User: What chemical problem does this site on the putative pterin-4-alpha-carbinolamine dehydratase pose for a nanobody?

Target: MTERLSDTARKTVLGPLLDNGWELLGDRDAMRKTFKFKDFTEAFGWMTRAAMFAEKWDHHPEWSNTYNTVVVTLTTHDVDGLSALDAKLARKMDGL

Starting nanobody: QLQLVESGGGLVQAGGSLRLSCTASGRSAAMGWFRQGPGKEREFVALIRRSGSDTYYADSVKGRFTISRDNAKNTLYLQMNSLKSEDTAVYYCAANDVFSLNDKRWDYWGKGTRVTVSS

Predicted structure:
Amino acid sequence: MTERLSDTARKTVLGPLLDNGWELLGDRDAMRKTFKFKDFTEAFGWMTRAAMFAEKWDHHPEWSNTYNTVVVTLTTHDVDGLSALDAKLARKMDGL
Amino acid sequence: QLQLVESGGGLVQAGGSLRLSCTASGRSAAMGWFRQGPGKEREFVALIRRSGSDTYYADSVKGRFTISRDNAKNTLYLQMNSLKSEDTAVYYCAANDVFSLNDKRWDYWGKGTRVTVSS
Repeated sequence: MTERLSDTARKTVLGPLLDNGWELLGDRDAMRKTFKFKDFTEAFGWMTRAAMFAEKWDHHPEWSNTYNTVVVTLTTHDVDGLSALDAKLARKMDGL
Repeated sequence: QLQLVESGGGLVQAGGSLRLSCTASGRSAAMGWFRQGPGKEREFVALIRRSGSDTYYADSVKGRFTISRDNAKNTLYLQMNSLKSEDTAVYYCAANDVFSLNDKRWDYWGKGTRVTVSS
């Protein structure tokens, strides 16, 4: 079963993600990043590639797309907070 | 509009200590300390999330500075130990709805309190 990140794991796991532009929400144990692309086609193509990994890992983002901008929010509803799966997907999204 | 008032700045000898305080007029999801040294860009120093125990420190201050908060009083603290001349700066309290290392993402700022570390 997926577990919420412990306080110790959070320091190790979340630090690099914050360095890469992820932000922690204040009202939820969740993280969010805004990705910008050249145009709509690039943004949607990126979302399609990200969706393939989200489906493979059965872990899906809360996200929206406006033209060249994608806002991604990651959290694990089963544990009402951030888990290792959120970090895993975030790292993949930073690399796509 | 959230109001932030810093206090505790001053002149201190290298190796000394200071404690900064910041009183907020209300709640916010994240609070933090940023600083701007002479001729430098504003940089994060230490950040703290209201929920949970998440704290983050700049590498230059790790082990010397401690951020804390009193949520009942809406007050943020920065304990600064083993101060160096490089710590000379105007220190700003900031508050925001999200926890971010990017100073441009922070909506509410105090006027700053000056810390001068003499050698």

Expert: The site mixes leucines, charged side chains and exposed backbone, so a binder must cover greasy surface while satisfying the polar groups beside it. All structures and binding effects described here are predicted, not measured. Numbering is sequential along each chain, without an antibody scheme. Every swap is in the binder, and each mutant is compared with the incumbent, the best design so far.

User: What do S51I, Y56N and D97K do together?

Expert: Computed binding goes down. In the starting binder, Ser51 grazes target Gly26, Tyr56 rests on target Leu18, and Asp97 pairs backbones with Gly26. The mutant has no reliable pose. Losing the aromatic cover on Leu18 may hurt, but no swap is isolated.

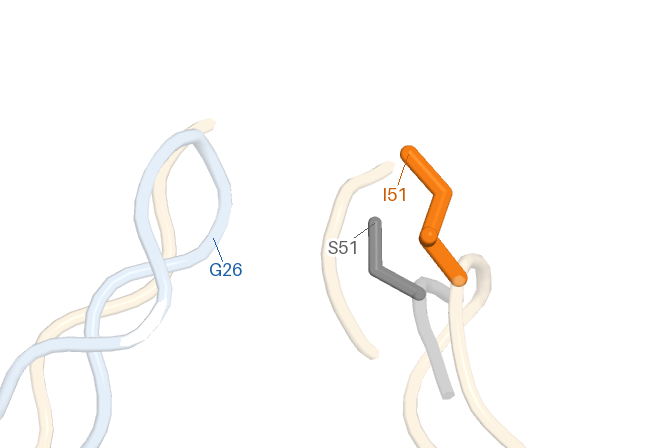
S51I overlaid on the earlier pose near target Gly26, with the old side chain gray, the new one orange and the target blue. Each close-up shows one of several predicted models, with close polar atoms joined by dashes; the discussion ignores those that don't recur across predictions.

User: And D54E alone?

Expert: It sends computed binding down. Binder Asp54 only brushes target Arg10 and Leu24. Glutamate keeps the charge and adds a carbon, but the mutant cannot be placed confidently, and the contacts offer no explanation.

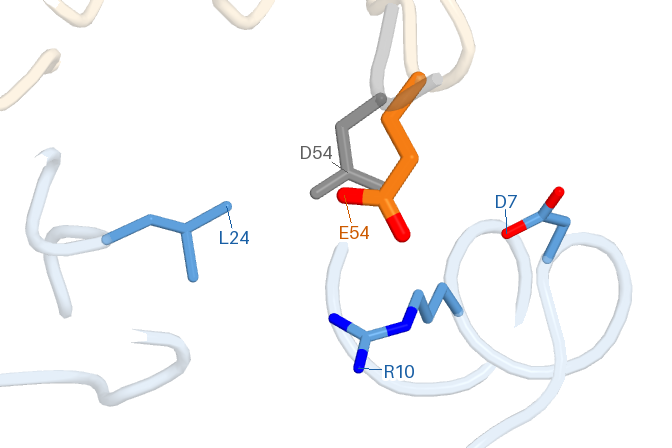
D54E on the earlier pose, with target Asp7, Arg10 and Leu24.

User: How does F99Y fare?

Expert: Computed binding falls. Binder Phe99 lies against target Leu18 and Leu24 and hydrogen-bonds to Leu24, backbone to backbone. The new pose is uncertain, but tyrosine's hydroxyl may be costly to bury among leucines.

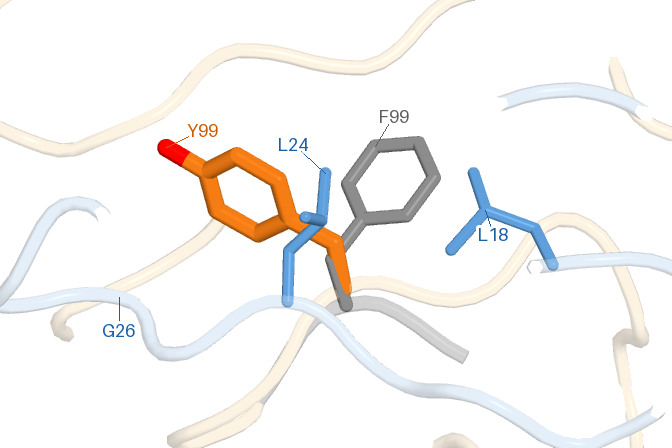
F99Y with target Leu18, Leu24 and Gly26.

User: What about F99W, L101V and R105D?

Expert: Computed binding drops, and no dependable pose emerges. Besides enlarging Phe99, this shortens Leu101, which touches target Leu18 and Asp19, and replaces Arg105, which forms a salt bridge with target Glu23. Either tryptophan's bulk or repulsion between acids could contribute.

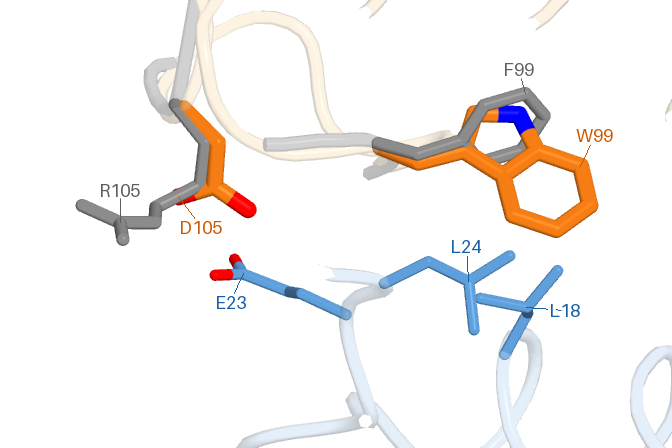
F99W and R105D on the earlier pose, with target Leu18, Glu23 and Leu24.

User: What does V98R do?

Expert: It takes computed binding down. Binder Val98 nestles against target Glu23 and Leu25. Arginine could in principle pair with the glutamate, but no convincing pose results, suggesting that compact, nonpolar packing suits this spot better.

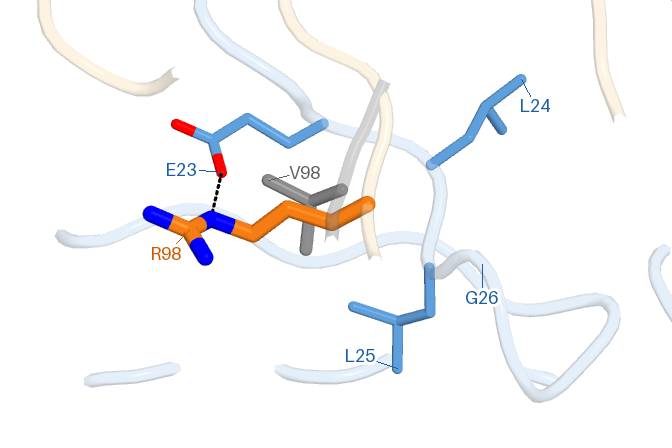
V98R with target Glu23, Leu24, Leu25 and Gly26.

User: And R49K, F99T and R105V?

Expert: Computed binding declines, leaving the pose unresolved. Binder Arg49, though near the positive target Arg10, hydrogen-bonds to the target's Leu25 backbone and pairs with its Asp29. Lysine may not reproduce that geometry, threonine offers less nonpolar surface than Phe99, and valine cannot keep the salt bridge to target Glu23.

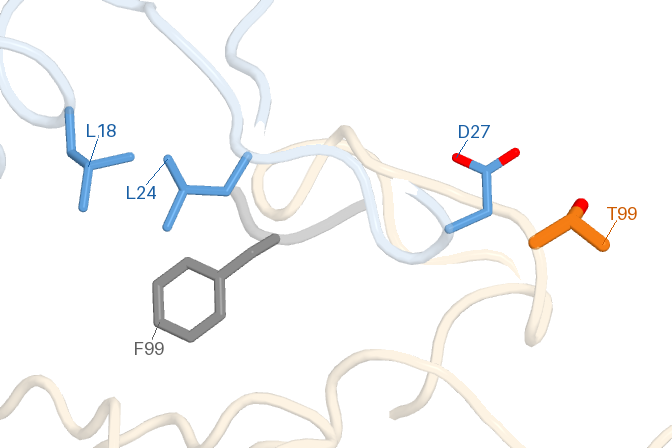
F99T on the earlier pose, with target Leu18, Leu24 and Asp27.

User: What happens with V98Y, L101N and R105K?

Expert: Computed binding goes down. Tyrosine adds bulk where Val98 meets target Glu23 and Leu25, asparagine adds polarity where Leu101 meets target Leu18, and lysine reshapes Glu23's charged partner. The new contacts are uncertain, and the effects cannot be separated.

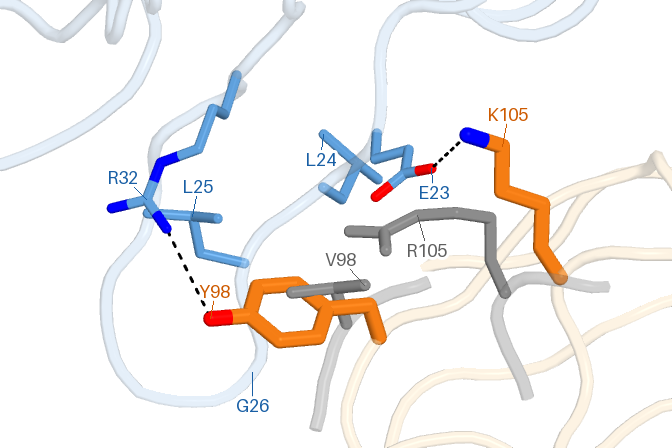
V98Y and R105K with target Glu23, Leu24, Leu25, Gly26 and Arg32.

User: How about F99L?

Expert: Computed binding goes up sharply, and this mutant becomes the incumbent. Leu99 keeps the backbone hydrogen bond to target Leu24 without the ring's packing against Leu18 and Leu24. Binder Asp54 now settles against Leu24, while Arg49 loses its salt bridge to target Asp29. A smaller nonpolar side chain may let the binder seat better, though the contacts alone do not explain so large a gain.

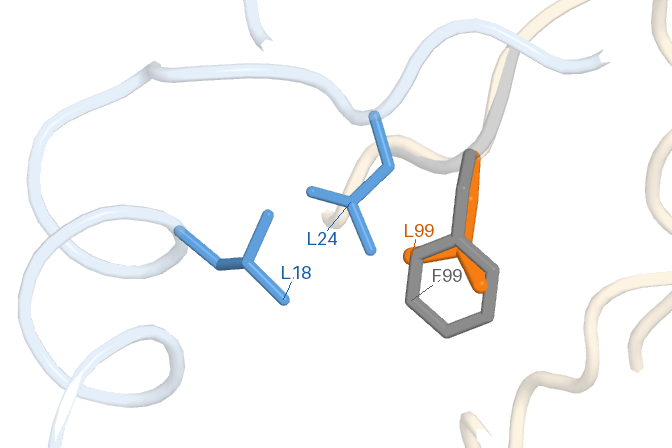
F99L with target Leu18 and Leu24.

User: What comes of R50K, D54E and L99I?

Expert: Computed binding goes down steeply. Lys50 grazes target Asp27, where Arg50 has no steady contact. Glu54 keeps the incumbent's salt bridge to target Arg10, and Ile99 keeps the backbone bond while adding packing against target Leu24. Binder positions 49 and 54 both lose their packing on Leu24, although Arg49 regains target Asp29. These mixed changes leave the size of the drop unexplained.

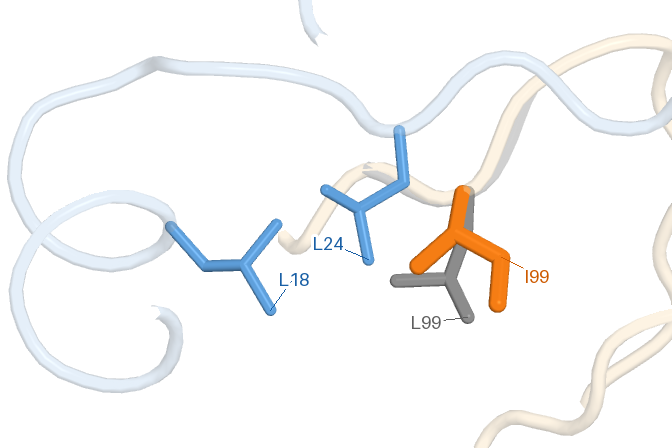
L99I with target Leu18 and Leu24.

User: And L99R?

Expert: Computed binding falls a long way. Leu99's backbone pairing with target Leu24 gives way to an uncertain pose, plausibly because a long, charged side chain fits poorly among leucines.

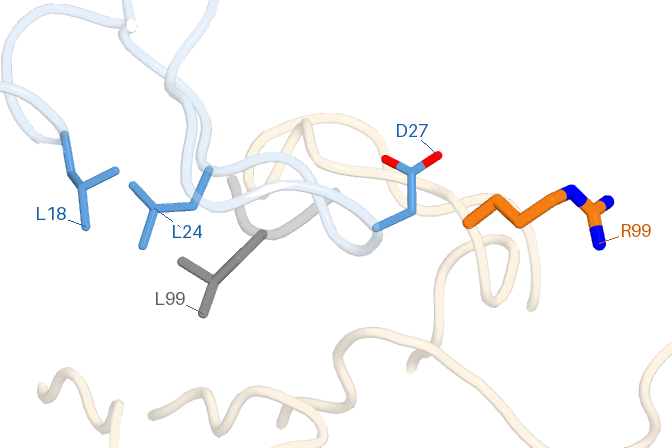
L99R on the earlier pose, with target Leu18, Leu24 and Asp27.

User: What about D54E, N96G and L101V?

Expert: Computed binding goes up, and all three swaps carry forward. Glu54 holds the salt bridge to target Arg10 but leaves Leu24, while Val101 stays on target Leu18 and leaves Asp19. Position 96 has no steady contact either way. Elsewhere in the binder, Tyr56 gains target Leu14, Arg49 comes off Leu24, Ser100 releases target Glu23, and Asp59 nears the like-charged target Asp19. Glycine's flexibility may help the loop resettle, but no single swap earns the credit.

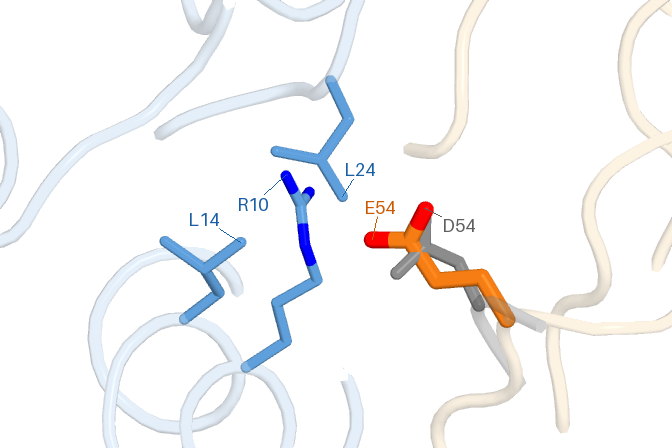
D54E with target Arg10, Leu14 and Leu24.

User: What does L99I do by itself?

Expert: Computed binding holds about level, so the incumbent keeps Leu99. Isoleucine preserves the backbone bond and packing with target Leu24 and also reaches Leu18. Either isomer seems to fit in this background.

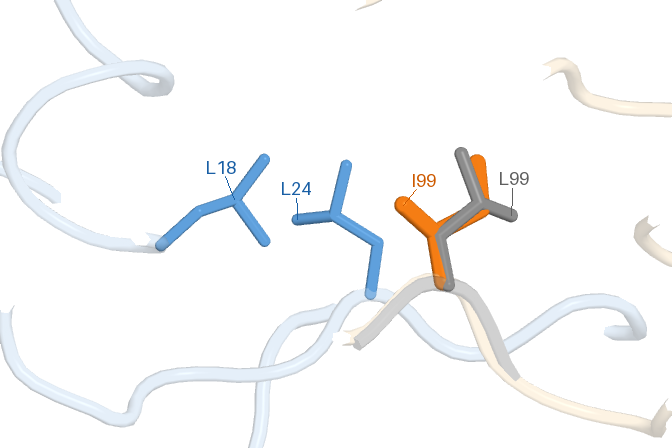
L99I beside target Leu18 and Leu24.

User: And R49S, G96N and L99I together?

Expert: They bring computed binding down. Ser49 loses arginine's hydrogen bonds to the backbone of target Leu25 and Gly26, and binder Ala29 slips off Gly26. Asn96 makes no steady contact, and Ile99 sits as it does alone. That points toward position 49 or 96, without separating them.

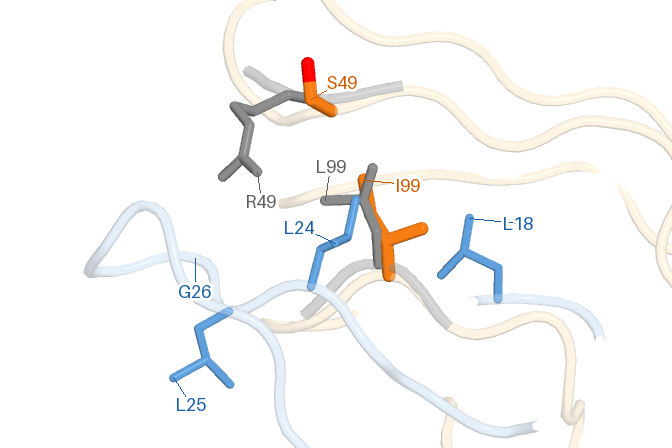
L99I and R49S with target Leu18, Leu24, Leu25 and Gly26.

User: How do E54Y, T55D and L99K fare?

Expert: Computed binding goes far down, with no trustworthy pose. Tyrosine cannot keep Glu54's salt bridge to target Arg10, and lysine puts a charge where Leu99 meets target Leu24. Either could be costly, as could changing Thr55, although it only skims target Lys11.

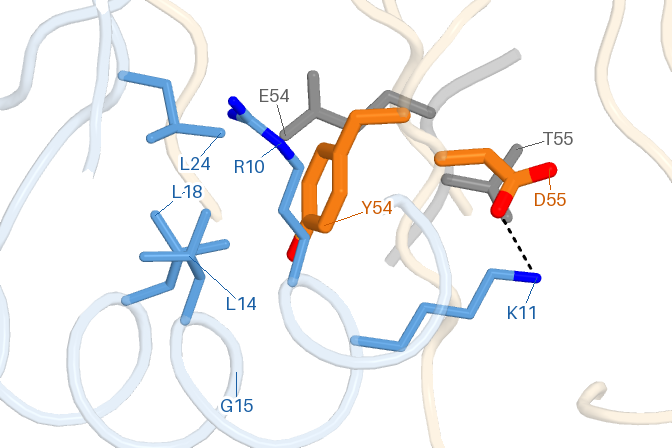
E54Y and T55D with target Arg10, Lys11, Leu14, Gly15, Leu18 and Leu24.

User: What about A30P, R50K and D103P?

Expert: Computed binding rises, making this mutant the incumbent. None of the replaced residues contacts the target steadily, and of the new ones only Pro30 brushes it, at Gly26. Binder Ala29 and Arg49 lose their contacts with that glycine. The prolines might stiffen the loops helpfully, but the contacts do not account for the gain.

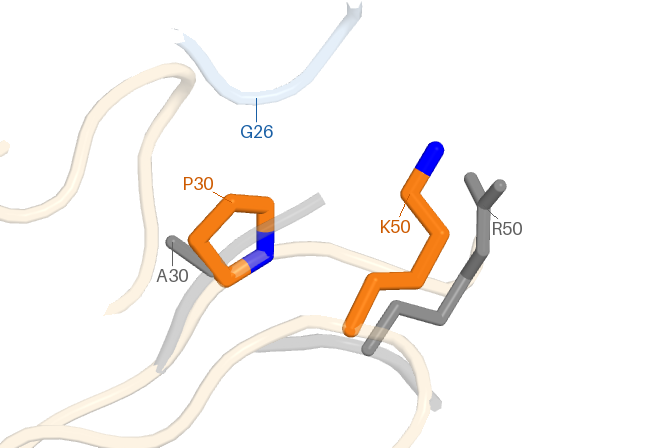
A30P and R50K with target Gly26.

User: And A29S?

Expert: Computed binding is essentially unchanged, and the incumbent stays. Neither alanine nor serine at binder position 29 touches the target steadily, so the added hydroxyl probably has little to engage.

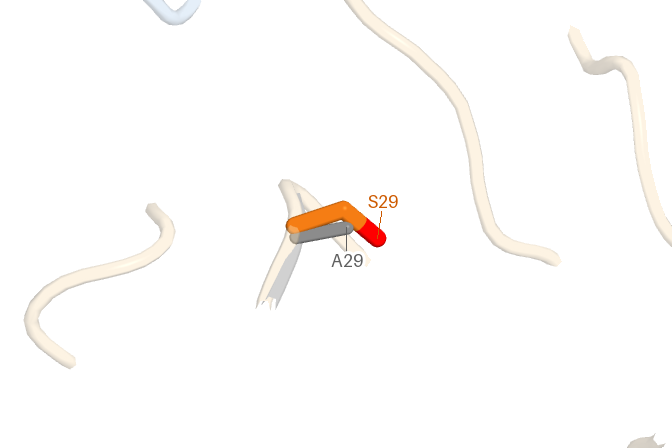
A29S, with no target residue close enough to draw.

User: Which design is best overall?

Expert: The one carrying A30P, R50K, D54E, N96G, F99L, L101V and D103P. Its computed binding is far above the start's, and its interface is confidently modelled.

Final nanobody: QLQLVESGGGLVQAGGSLRLSCTASGRSAPMGWFRQGPGKEREFVALIRKSGSETYYADSVKGRFTISRDNAKNTLYLQMNSLKSEDTAVYYCAAGDVLSVNPKRWDYWGKGTRVTVSS

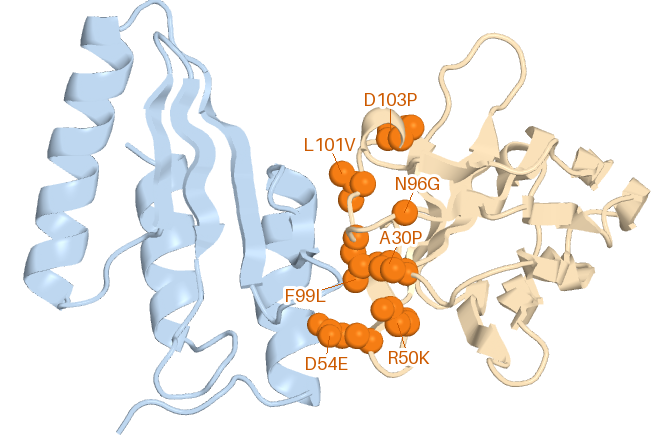
The final complex, with the target pale blue, the binder pale orange and the changed side chains as orange spheres.

User: So what does this target want from a binder?

Expert: The predictions favor backbone pairing from binder positions 97 and 99 to target Gly26 and Leu24, surrounded by nonpolar packing. The clearest preference is a medium-sized aliphatic side chain at 99: leucine, or isoleucine in a suitable background. Around it, binder Tyr56 covers target Leu14, Gly15, Leu18 and Leu24, Val98 meets target Glu23 and Leu25, and Val101 meets Leu18.

The favored polar arrangement has binder Arg49 reaching the target's Leu25 backbone, an acid at 54 facing target Arg10, and Arg105 facing target Glu23, though support comes mostly from contacts and combined swaps. The predictions argue against aromatic or positively charged residues at 99 and probably bulky ones at 98. They also warn against judging a swap out of context: D54E lowers computed binding in the starting design, yet belongs to the best one.